# Minibinder mutations against an archaeal AsnC family regulator

The target was an AsnC family transcriptional regulator from a Nitrososphaeria archaeon.

Target sequence: MENIAGLNVDTLDVKIIEALQENTRATCKSIAKKVGSSDRTIARRIKRMEQAGIIRGYRVEVDKELVKTGLLKIAPQMISEDVIETSPAEWDSIASSIKDIFGVAGSVILFNMGEAIGRCYGRHLIGSNKTKDEQILNFAQIFQARGWGELTYNQIDYEKGTGRVTISKMPFKHQITENLVRGIFCGGLEEISSKKVLVKKVEGQESATDVQKFLFEIGG

Starting binder: GRRRRRRALRRLFDILDRLAPRYGFDPDDYRRLADAMEAAADSADPDSAVGRAFYRYLARMLRRRR

In silico complex, binder last:
């Protein structure tokens, strides 16, 4: 059984969650057929994840035009209904435009935009019952879920607040976009820790556009 | 020149205005970006294609965004 990011879930659990995200009304039989399991196994996994708080609830999506009418009472889903995902292609277009227009300043602009984004998602972790160390680890899951890449902590010294991180499988075609990703990581950790965070690219090899390594220091 | 800088600034703010409601950018985020542009201006290579004046111009415009 493969645990992911310190959570007690495995690959089958993730597939079940993904099936429910596609259709929250999916039956255990339909999920079992899709993932190649039994409905009894699926039911047991869902119940366990609900009881453990891994599945915290279910939401409905509604037409944005209905939300705009104001006919619905205020609900958590109404606050999130206007969120539009920025696709990797859209980020590449933004990054390319910024580089072409601003040159060197483009890297700084992308890093600071990333910091603002990272602070947004880091803010959601601060209100949890988790320790700051657990929040730092959980930020990797958010990072991956948003499609920015796979974030792996290679080393963490919790006492010194330093470490190494690899971000792999970044979906971007332009190297300058790594500044956005570096910023997001930095901003998330700054928000969680309430301290300045320095994030520096590891030198010494040509970077693929889809893999980058960083050193980080919390509390400079 | 001036026309290129004006177009560049408009495009940047179009991008920021699209992202701000999605990610909750606030005046402090704009101020932090402006501070970063001032720092870049102070550290800029005099031979850089993007001169110190341009970084400072960006900083002033970002601060006015409030």
């Amino acid at each position: 059984m493969e645990n992911i990011a310190g959570l007690n879930v495995d690959t089958l659990d993730v597939k079940i969650i993904e099936a429910l995200q596609e259709n929250t009304r999916a039956t255990c039989k339909s999920i079992a057929k899709k993932v190649g399991s039994s409905d009894r196994t699926i039911a047991r996994r869902i119940k366990r994840m609900e009881q453990a708080g891994i599945i915290r609830g279910y939401r409905v999506e509604v037409d944005k035009e209905l939300v705009k009418t104001g006919l619905l009472k205020i609900a958590p889903q109404m606050i999130s209904e206007d969120v539009i995902e920025t696709s990797p292609a859209e980020w590449d277009s933004i990054a390319s435009s910024i580089k072409d227009i601003f040159g060197v300043a483009g890297s700084v602009i992308l890093f600071n935009m990333g910091e603002a984004i990272g602070r947004c998602y880091g803010r959601h972790l601060i209100g949890s019952n988790k320790t700051k160390d657990e929040q730092i680890l959980n930020f990797a899951q958010i990072f991956q879920a948003r499609g920015w890449g796979e974030l792996t902590y290679n080393q963490i010294d919790y006492e010194k607040g330093t470490g190494r991180v690899t971000i792999s499988k970044m979906p971007f075609k332009h190297q300058i976009t790594e500044n956005l990703v570096r910023g997001i990581f930095c901003g998330g950790l700054e928000e969680i820790s309430s301290k300045k965070v320095l994030v520096k690219k590891v030198e010494g090899q040509e970077s693929a556009t889809d893999v980058q390594k960083f050193l980080f220091e919390i509390g400079g | 020149g001036r026309r290129r800088r004006r177009r560049a600034l408009r495009r940047l703010f179009d991008i920021l205005d699209r992202l701000a409601p999605r990610y909750g950018f606030d005046p402090d985020d704009y101020r932090r970006l402006a501070d970063a542009m001032e720092a870049a201006a102070d550290s800029a290579d005099p031979d850089s294609a993007v001169g110190r004046a341009f970084y400072r111009y960006l900083a002033r415009m970002l601060r006015r965004r409030r």

All structures and effects described here came from a prediction model, not from measurement, and real binding may differ.

## Helix 1 and the target's Phe102 patch

If tested, R22E would be expected to come out far behind the parent sequence, here the starting binder. Arg22, in the binder's first helix, had packed against the target's Ile84 and hydrogen-bonded to its backbone and to Thr86. The mutant could not be placed reliably on the target. Glutamate cannot donate hydrogen bonds as arginine does, and its negative charge probably suited this acidic stretch of the target poorly.

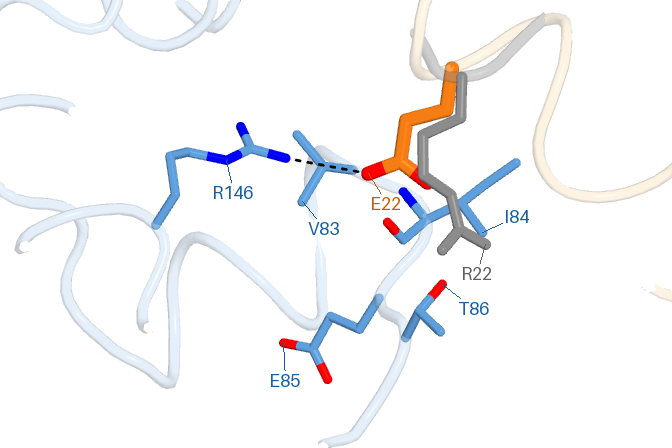
R22E beside the target's Ile84, Glu85 and Thr86, with the old side chain gray, the new one orange and target residues blue. The close-ups each come from a single predicted structure, whose polar contacts are dashed; the description keeps to bonds found in a majority of the models.

With I15L, the predicted complex weakened sharply. The binder's Ile15, also in helix 1, had rested on the target's Ile94 and Ile98, whereas the mutant's position was left uncertain. Leucine is the same size but branches farther from the backbone, so shape apparently mattered beyond hydrophobicity.

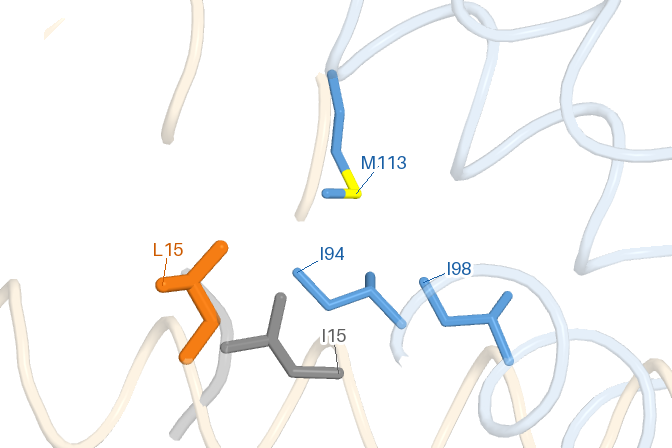
I15L laid onto the parent's pose, near the target's Ile94, Ile98 and Met113.

The F54L mutant was classed as strongly affinity-reducing in the prediction. Phe54, in the binder's third helix, had packed against the target's Phe102, and with leucine no dependable binding arrangement emerged. The starting design may have relied on that aromatic contact, though this did not show that a ring would be needed in other backgrounds.

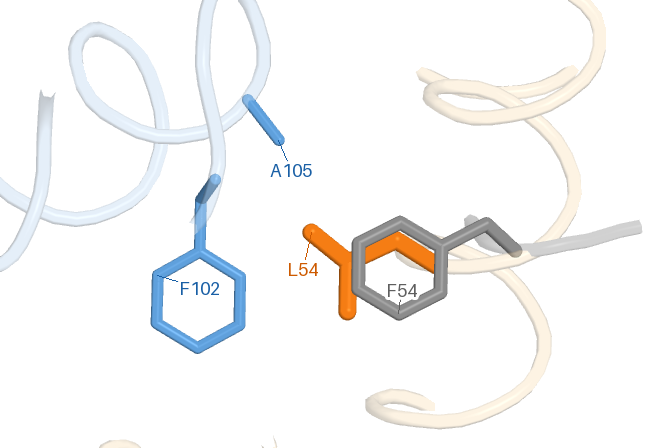
F54L laid onto the parent's pose, near the target's Phe102 and Ala105.

Modeled next was L12M, which appeared to impair binding severely. Leu12, in binder helix 1, had touched the target's Phe102 and Ile109, but the methionine mutant did not dock convincingly. A longer, more flexible chain may have filled that hydrophobic space less snugly than branched leucine.

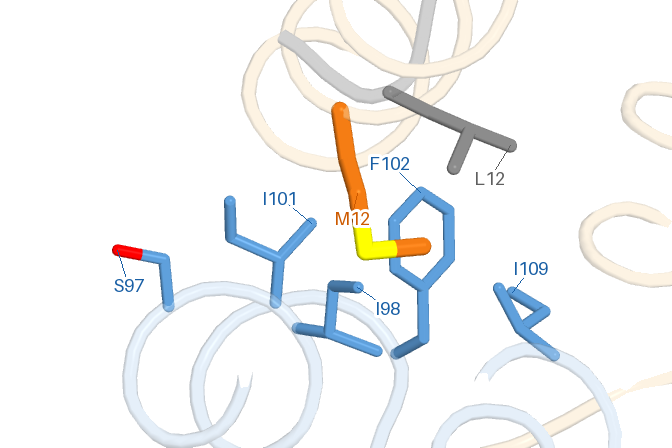
L12M laid onto the parent's pose, among the target's Ile98, Ile101, Phe102 and Ile109.

The predicted effect of Y23N on binding was strongly negative. At the end of binder helix 1, Tyr23 had hydrogen-bonded to the target's Thr86 while packing on Ile117 and Tyr121. The model could not settle where the mutant sat. Asparagine can form hydrogen bonds, but presumably lacked the reach and ring surface to do both jobs.

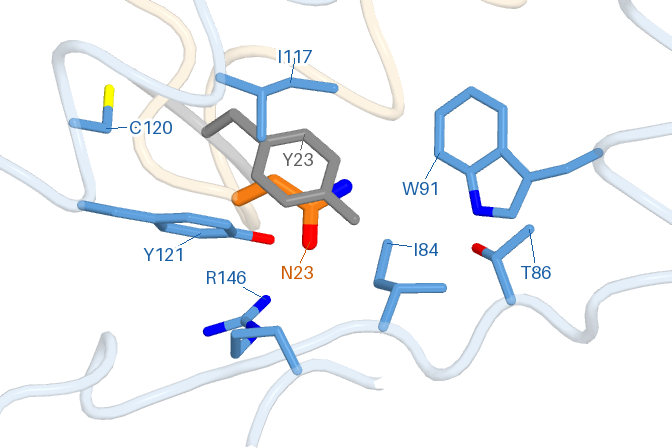
Y23N near the target's Thr86, Trp91, Ile117 and Tyr121.

Against the parent sequence, R18M with R22L was predicted to be much weaker. In binder helix 1, Arg18 had formed a salt bridge with the target's Glu90, and Arg22 had engaged Ile84 and Thr86. No trustworthy complex was obtained. Neither replacement could keep the polar contacts, a plausible cause, but the loss could not be assigned to either mutation alone.

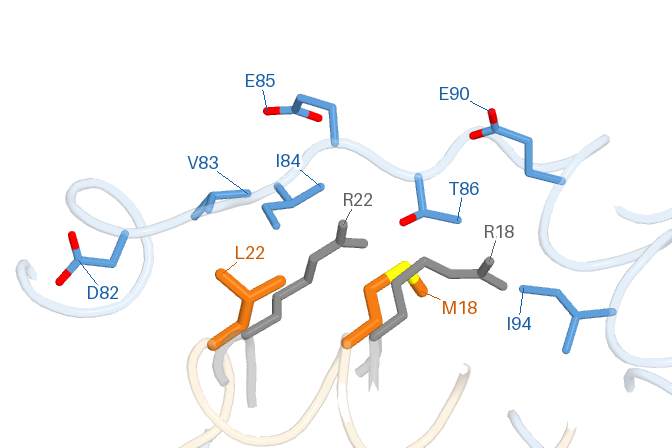
R18M and R22L near the target's Ile84, Thr86 and Glu90.

In a test, A8V should fall behind the parent sequence, according to the model. Val8, early in binder helix 1, touched the target's Ile101 and Phe102 just as alanine had, but the binder's Leu12 lost contact with the target's Ile109. The extra bulk may have nudged the helix away from the surface.

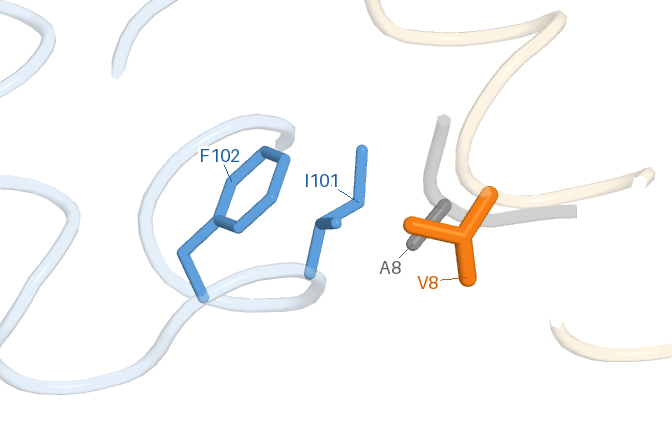
A8V against the target's Ile101 and Phe102.

## Helix 2 and the loop leading into it

Owing to M37I, the modeled complex strengthened, and this mutant became the parent sequence. In binder helix 2, Met37 had packed on the target's Val108 and Ile109, while Ile37 kept Ile109 and traded Val108 for Phe102. A compact, branched side chain probably fitted this hydrophobic patch better.

The rest of the interface adjusted too. The binder's Arg11 gained a salt bridge to the target's Asp100, Tyr23 reached the target's Trp91, and Leu33 moved from the target's Asn112 to Met113. Meanwhile, the binder's Leu12 and Leu16 lost the target's Ile109 and Met113, respectively.

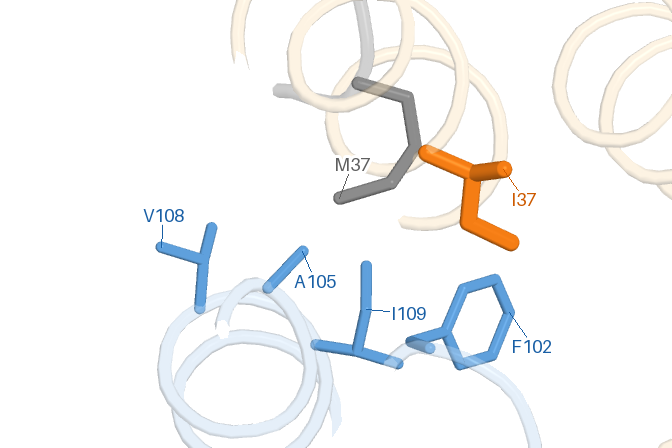
M37I among the target's Phe102, Val108 and Ile109.

The D26T mutant was classed as affinity-enhancing by the model and was carried forward alongside M37I. Position 26, in the loop between binder helices 1 and 2, only grazed the target's Arg123 with either side chain. Elsewhere, the binder's Ile15 stopped packing on the target's Ile98, and Arg32 on the target's Arg119. These contacts did not explain the gain.

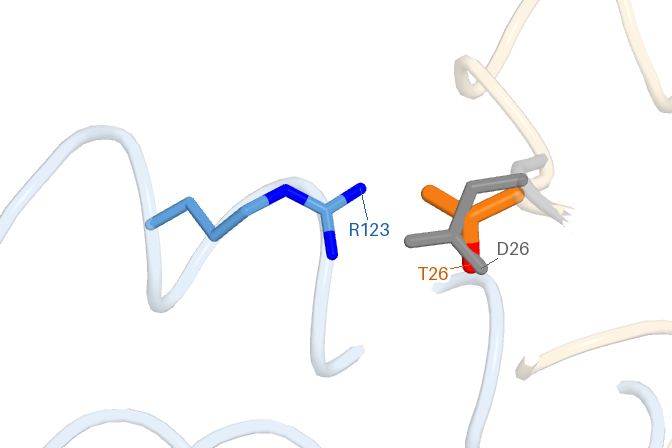
D26T near the target's Arg123.

## The central contacts of helices 1 and 2

When I15Y was modeled, it appeared to impair binding greatly. The binder's Tyr15 still packed on the target's Ile94, and Leu12 picked up the target's Ile98. However, the binder's Leu19 lost the target's Ile94, and Arg11 lost both its packing on the target's Ser97 and its salt bridge to Asp100. The large ring probably unseated its neighbors, again suggesting a site particular about shape.

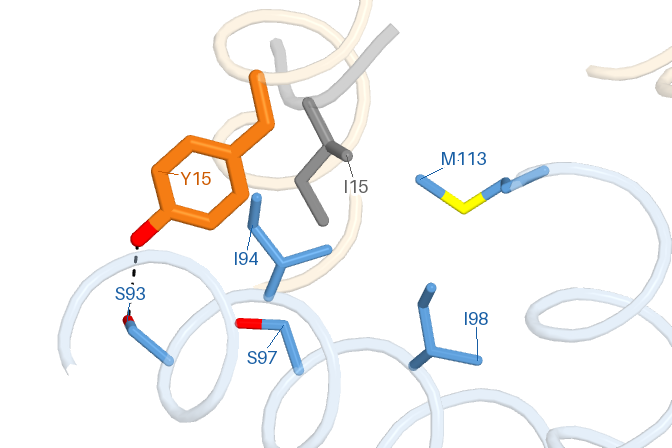
I15Y near the target's Ile94, Ser97 and Ile98.

The computed effect of D29S on binding was heavily negative. Asp29, in binder helix 2, had packed on the target's Ala116 and formed a salt bridge with Arg119. With serine, the binder's placement became unreliable. The negative charge was probably important, especially with the binder's own Arg32 lying close to that target arginine.

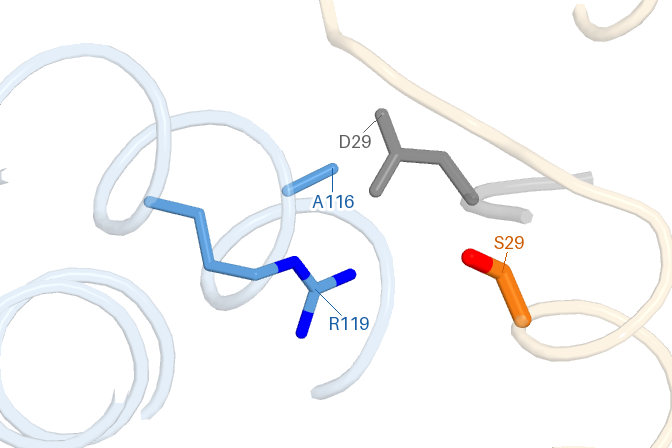
D29S beside the target's Ala116 and Arg119.

Relative to the parent sequence, L19A plus F25L was predicted to bind far more weakly. Leu19, in binder helix 1, had covered the target's Trp91 and Ile94, and Phe25, in the following loop, had covered the target's Ala116 and Ile117. The model found no credible docking for the mutant. Both mutations shrank hydrophobic side chains and likely left gaps, although their separate costs were unknown.

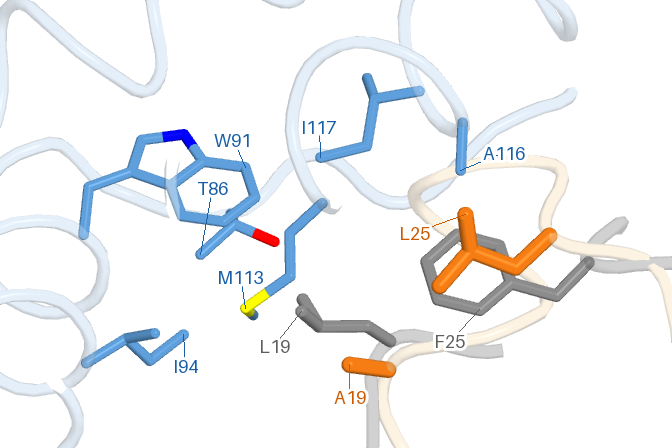
L19A and F25L laid onto the parent's pose, near the target's Trp91, Ile94, Ala116 and Ile117.

## Helix 3 and the loop before it

If I15V and L58Y were tested together, the prediction would put them far behind the parent sequence. The binder's Val15 kept the contact with the target's Ile94, but Tyr58, in helix 3, made no lasting contact where leucine had packed on the target's Phe102.

The binder also shifted. Its Leu9 and Tyr55 met the target's Ile101, and its Ala40 met the target's Ile109, while its Leu12 left the target's Phe102 and its Arg11 left the target's Ser97 and Asp100. Weaker anchoring around the target's Phe102 may have contributed, but neither mutation was isolated.

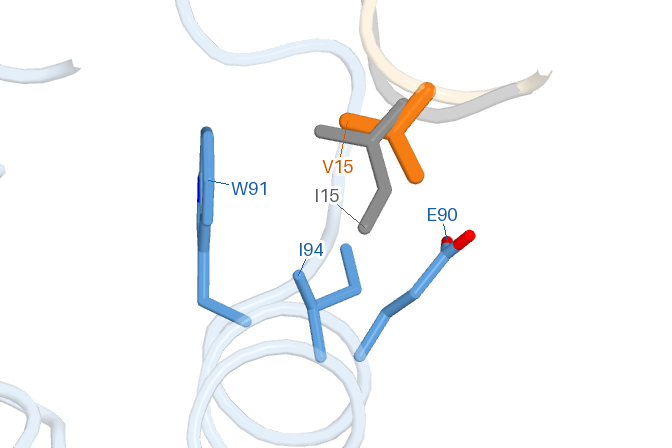
I15V with the old binder laid onto the new pose, near the target's Glu90, Trp91 and Ile94.

With S48A and F54E, the predicted complex strengthened, and both mutations joined the parent sequence. Ser48, in the loop before binder helix 3, had made no stable contact, whereas Ala48 packed on the target's Phe102. In the same loop, Asp45 gained packing on the target's Gly103 and Val104 and a hydrogen bond to the Val104 backbone. The binder's Tyr23 lost its contacts with the target's Glu85.

The binder's Phe54 had already lost its steady contact in this parent, and Glu54 made none either, which may explain why the ring could go now despite the F54L result. Closer seating of the loop was a plausible source of the gain, but neither mutation could be credited alone.

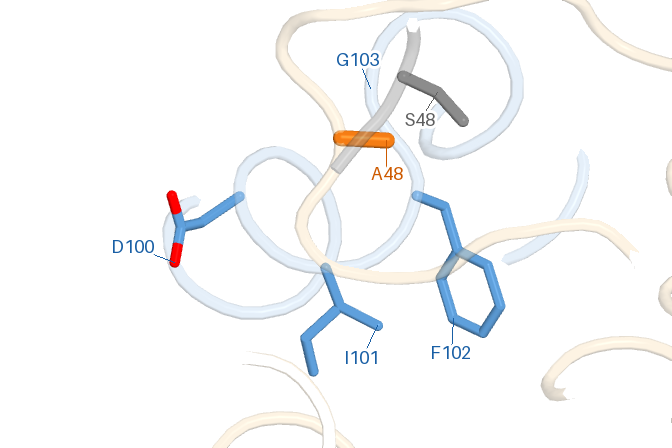
S48A beside the target's Ile101, Phe102 and Gly103.

## The edge near the target's Thr86 and Glu90

The R18Y mutant was classed as roughly affinity-neutral in the model and was not kept. The binder's Tyr18 replaced the salt bridge to the target's Glu90 with hydrogen bonds to Thr86 and Glu90, plus packing on Ile94. In exchange, the binder's Arg22 lost its contacts with the target's Ile84, Thr86 and Glu90. The gains and losses apparently canceled.

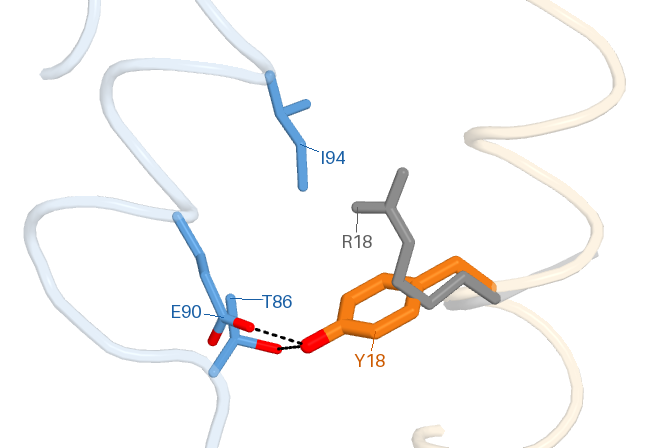
R18Y near the target's Thr86, Glu90 and Ile94.

Modeling R22F appeared to leave binding about unchanged, so the parent sequence stood. The binder's Arg22 had packed on the target's Ile84, hydrogen-bonded to Thr86 and paired with Glu90, while Phe22 lay along the target's Val83, Ile84 and Glu85. The binder's Arg11 lost its salt bridge to the target's Asp100, and Tyr23 lost its hydrogen bond to the target's Thr86. Broad ring packing seemed to compensate, so a positive charge was not essential here in this background.

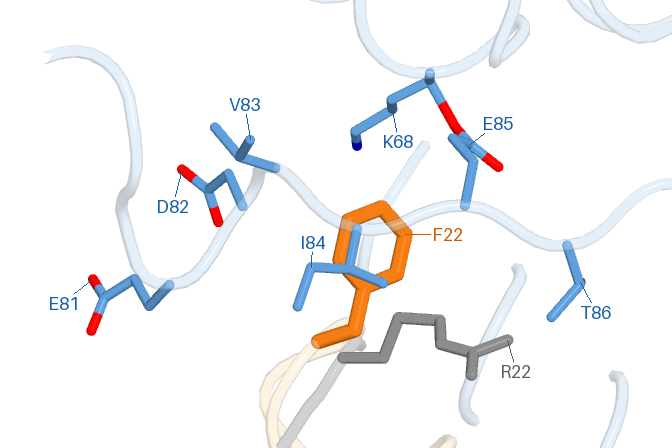
R22F along the target's Val83, Ile84 and Glu85.

## The complete interface

The best design carried D26T, M37I, S48A and F54E. It was predicted to bind far better than the starting binder, with a confidently modeled interface.

Final binder: GRRRRRRALRRLFDILDRLAPRYGFTPDDYRRLADAIEAAADSADPDAAVGRAEYRYLARMLRRRR

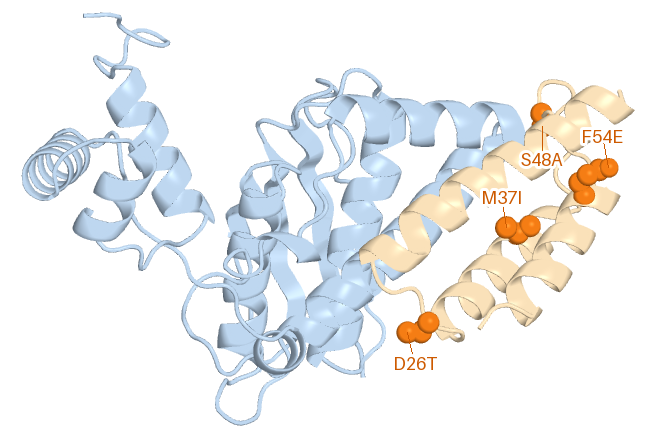
The whole final complex, with the target pale blue, the binder pale orange and side chains that differ from the start as orange spheres.

The predictions favored closely fitted hydrophobic side chains across the target's helical face. Around the target's Ile101 and Phe102, that meant a small Ala8 and branched Leu12 and Ile37 on the binder, accompanied by Ala48, Tyr55 and Leu58. The binder's Ala49 and Val50 added backbone hydrogen bonds to the target's Asp100 and Ile101. Farther along, the binder's Ile15 and Leu19 covered the target's Ile94, and the rings of Tyr23 and Phe25 covered the target's Ile117, with Tyr23 also bonding to the target's Thr86.

At the edges, the model favored an acidic binder residue at 29 opposite the target's Arg119. Binder positions 18 and 22 suited arginine facing the target's Glu90, though tyrosine at 18 or phenylalanine at 22 did about as well individually.

On the binder, the predictions argued against extra bulk at 8, methionine at 12, reshaping Ile15, shortening Tyr23, serine at 29 and glutamate at 22. They also disfavored the pairs R18M with R22L, L19A with F25L, and I15V with L58Y. Position 54 depended on context: leucine was costly while Phe54 touched the target, but glutamate was accepted, alongside Ala48, once that contact had gone.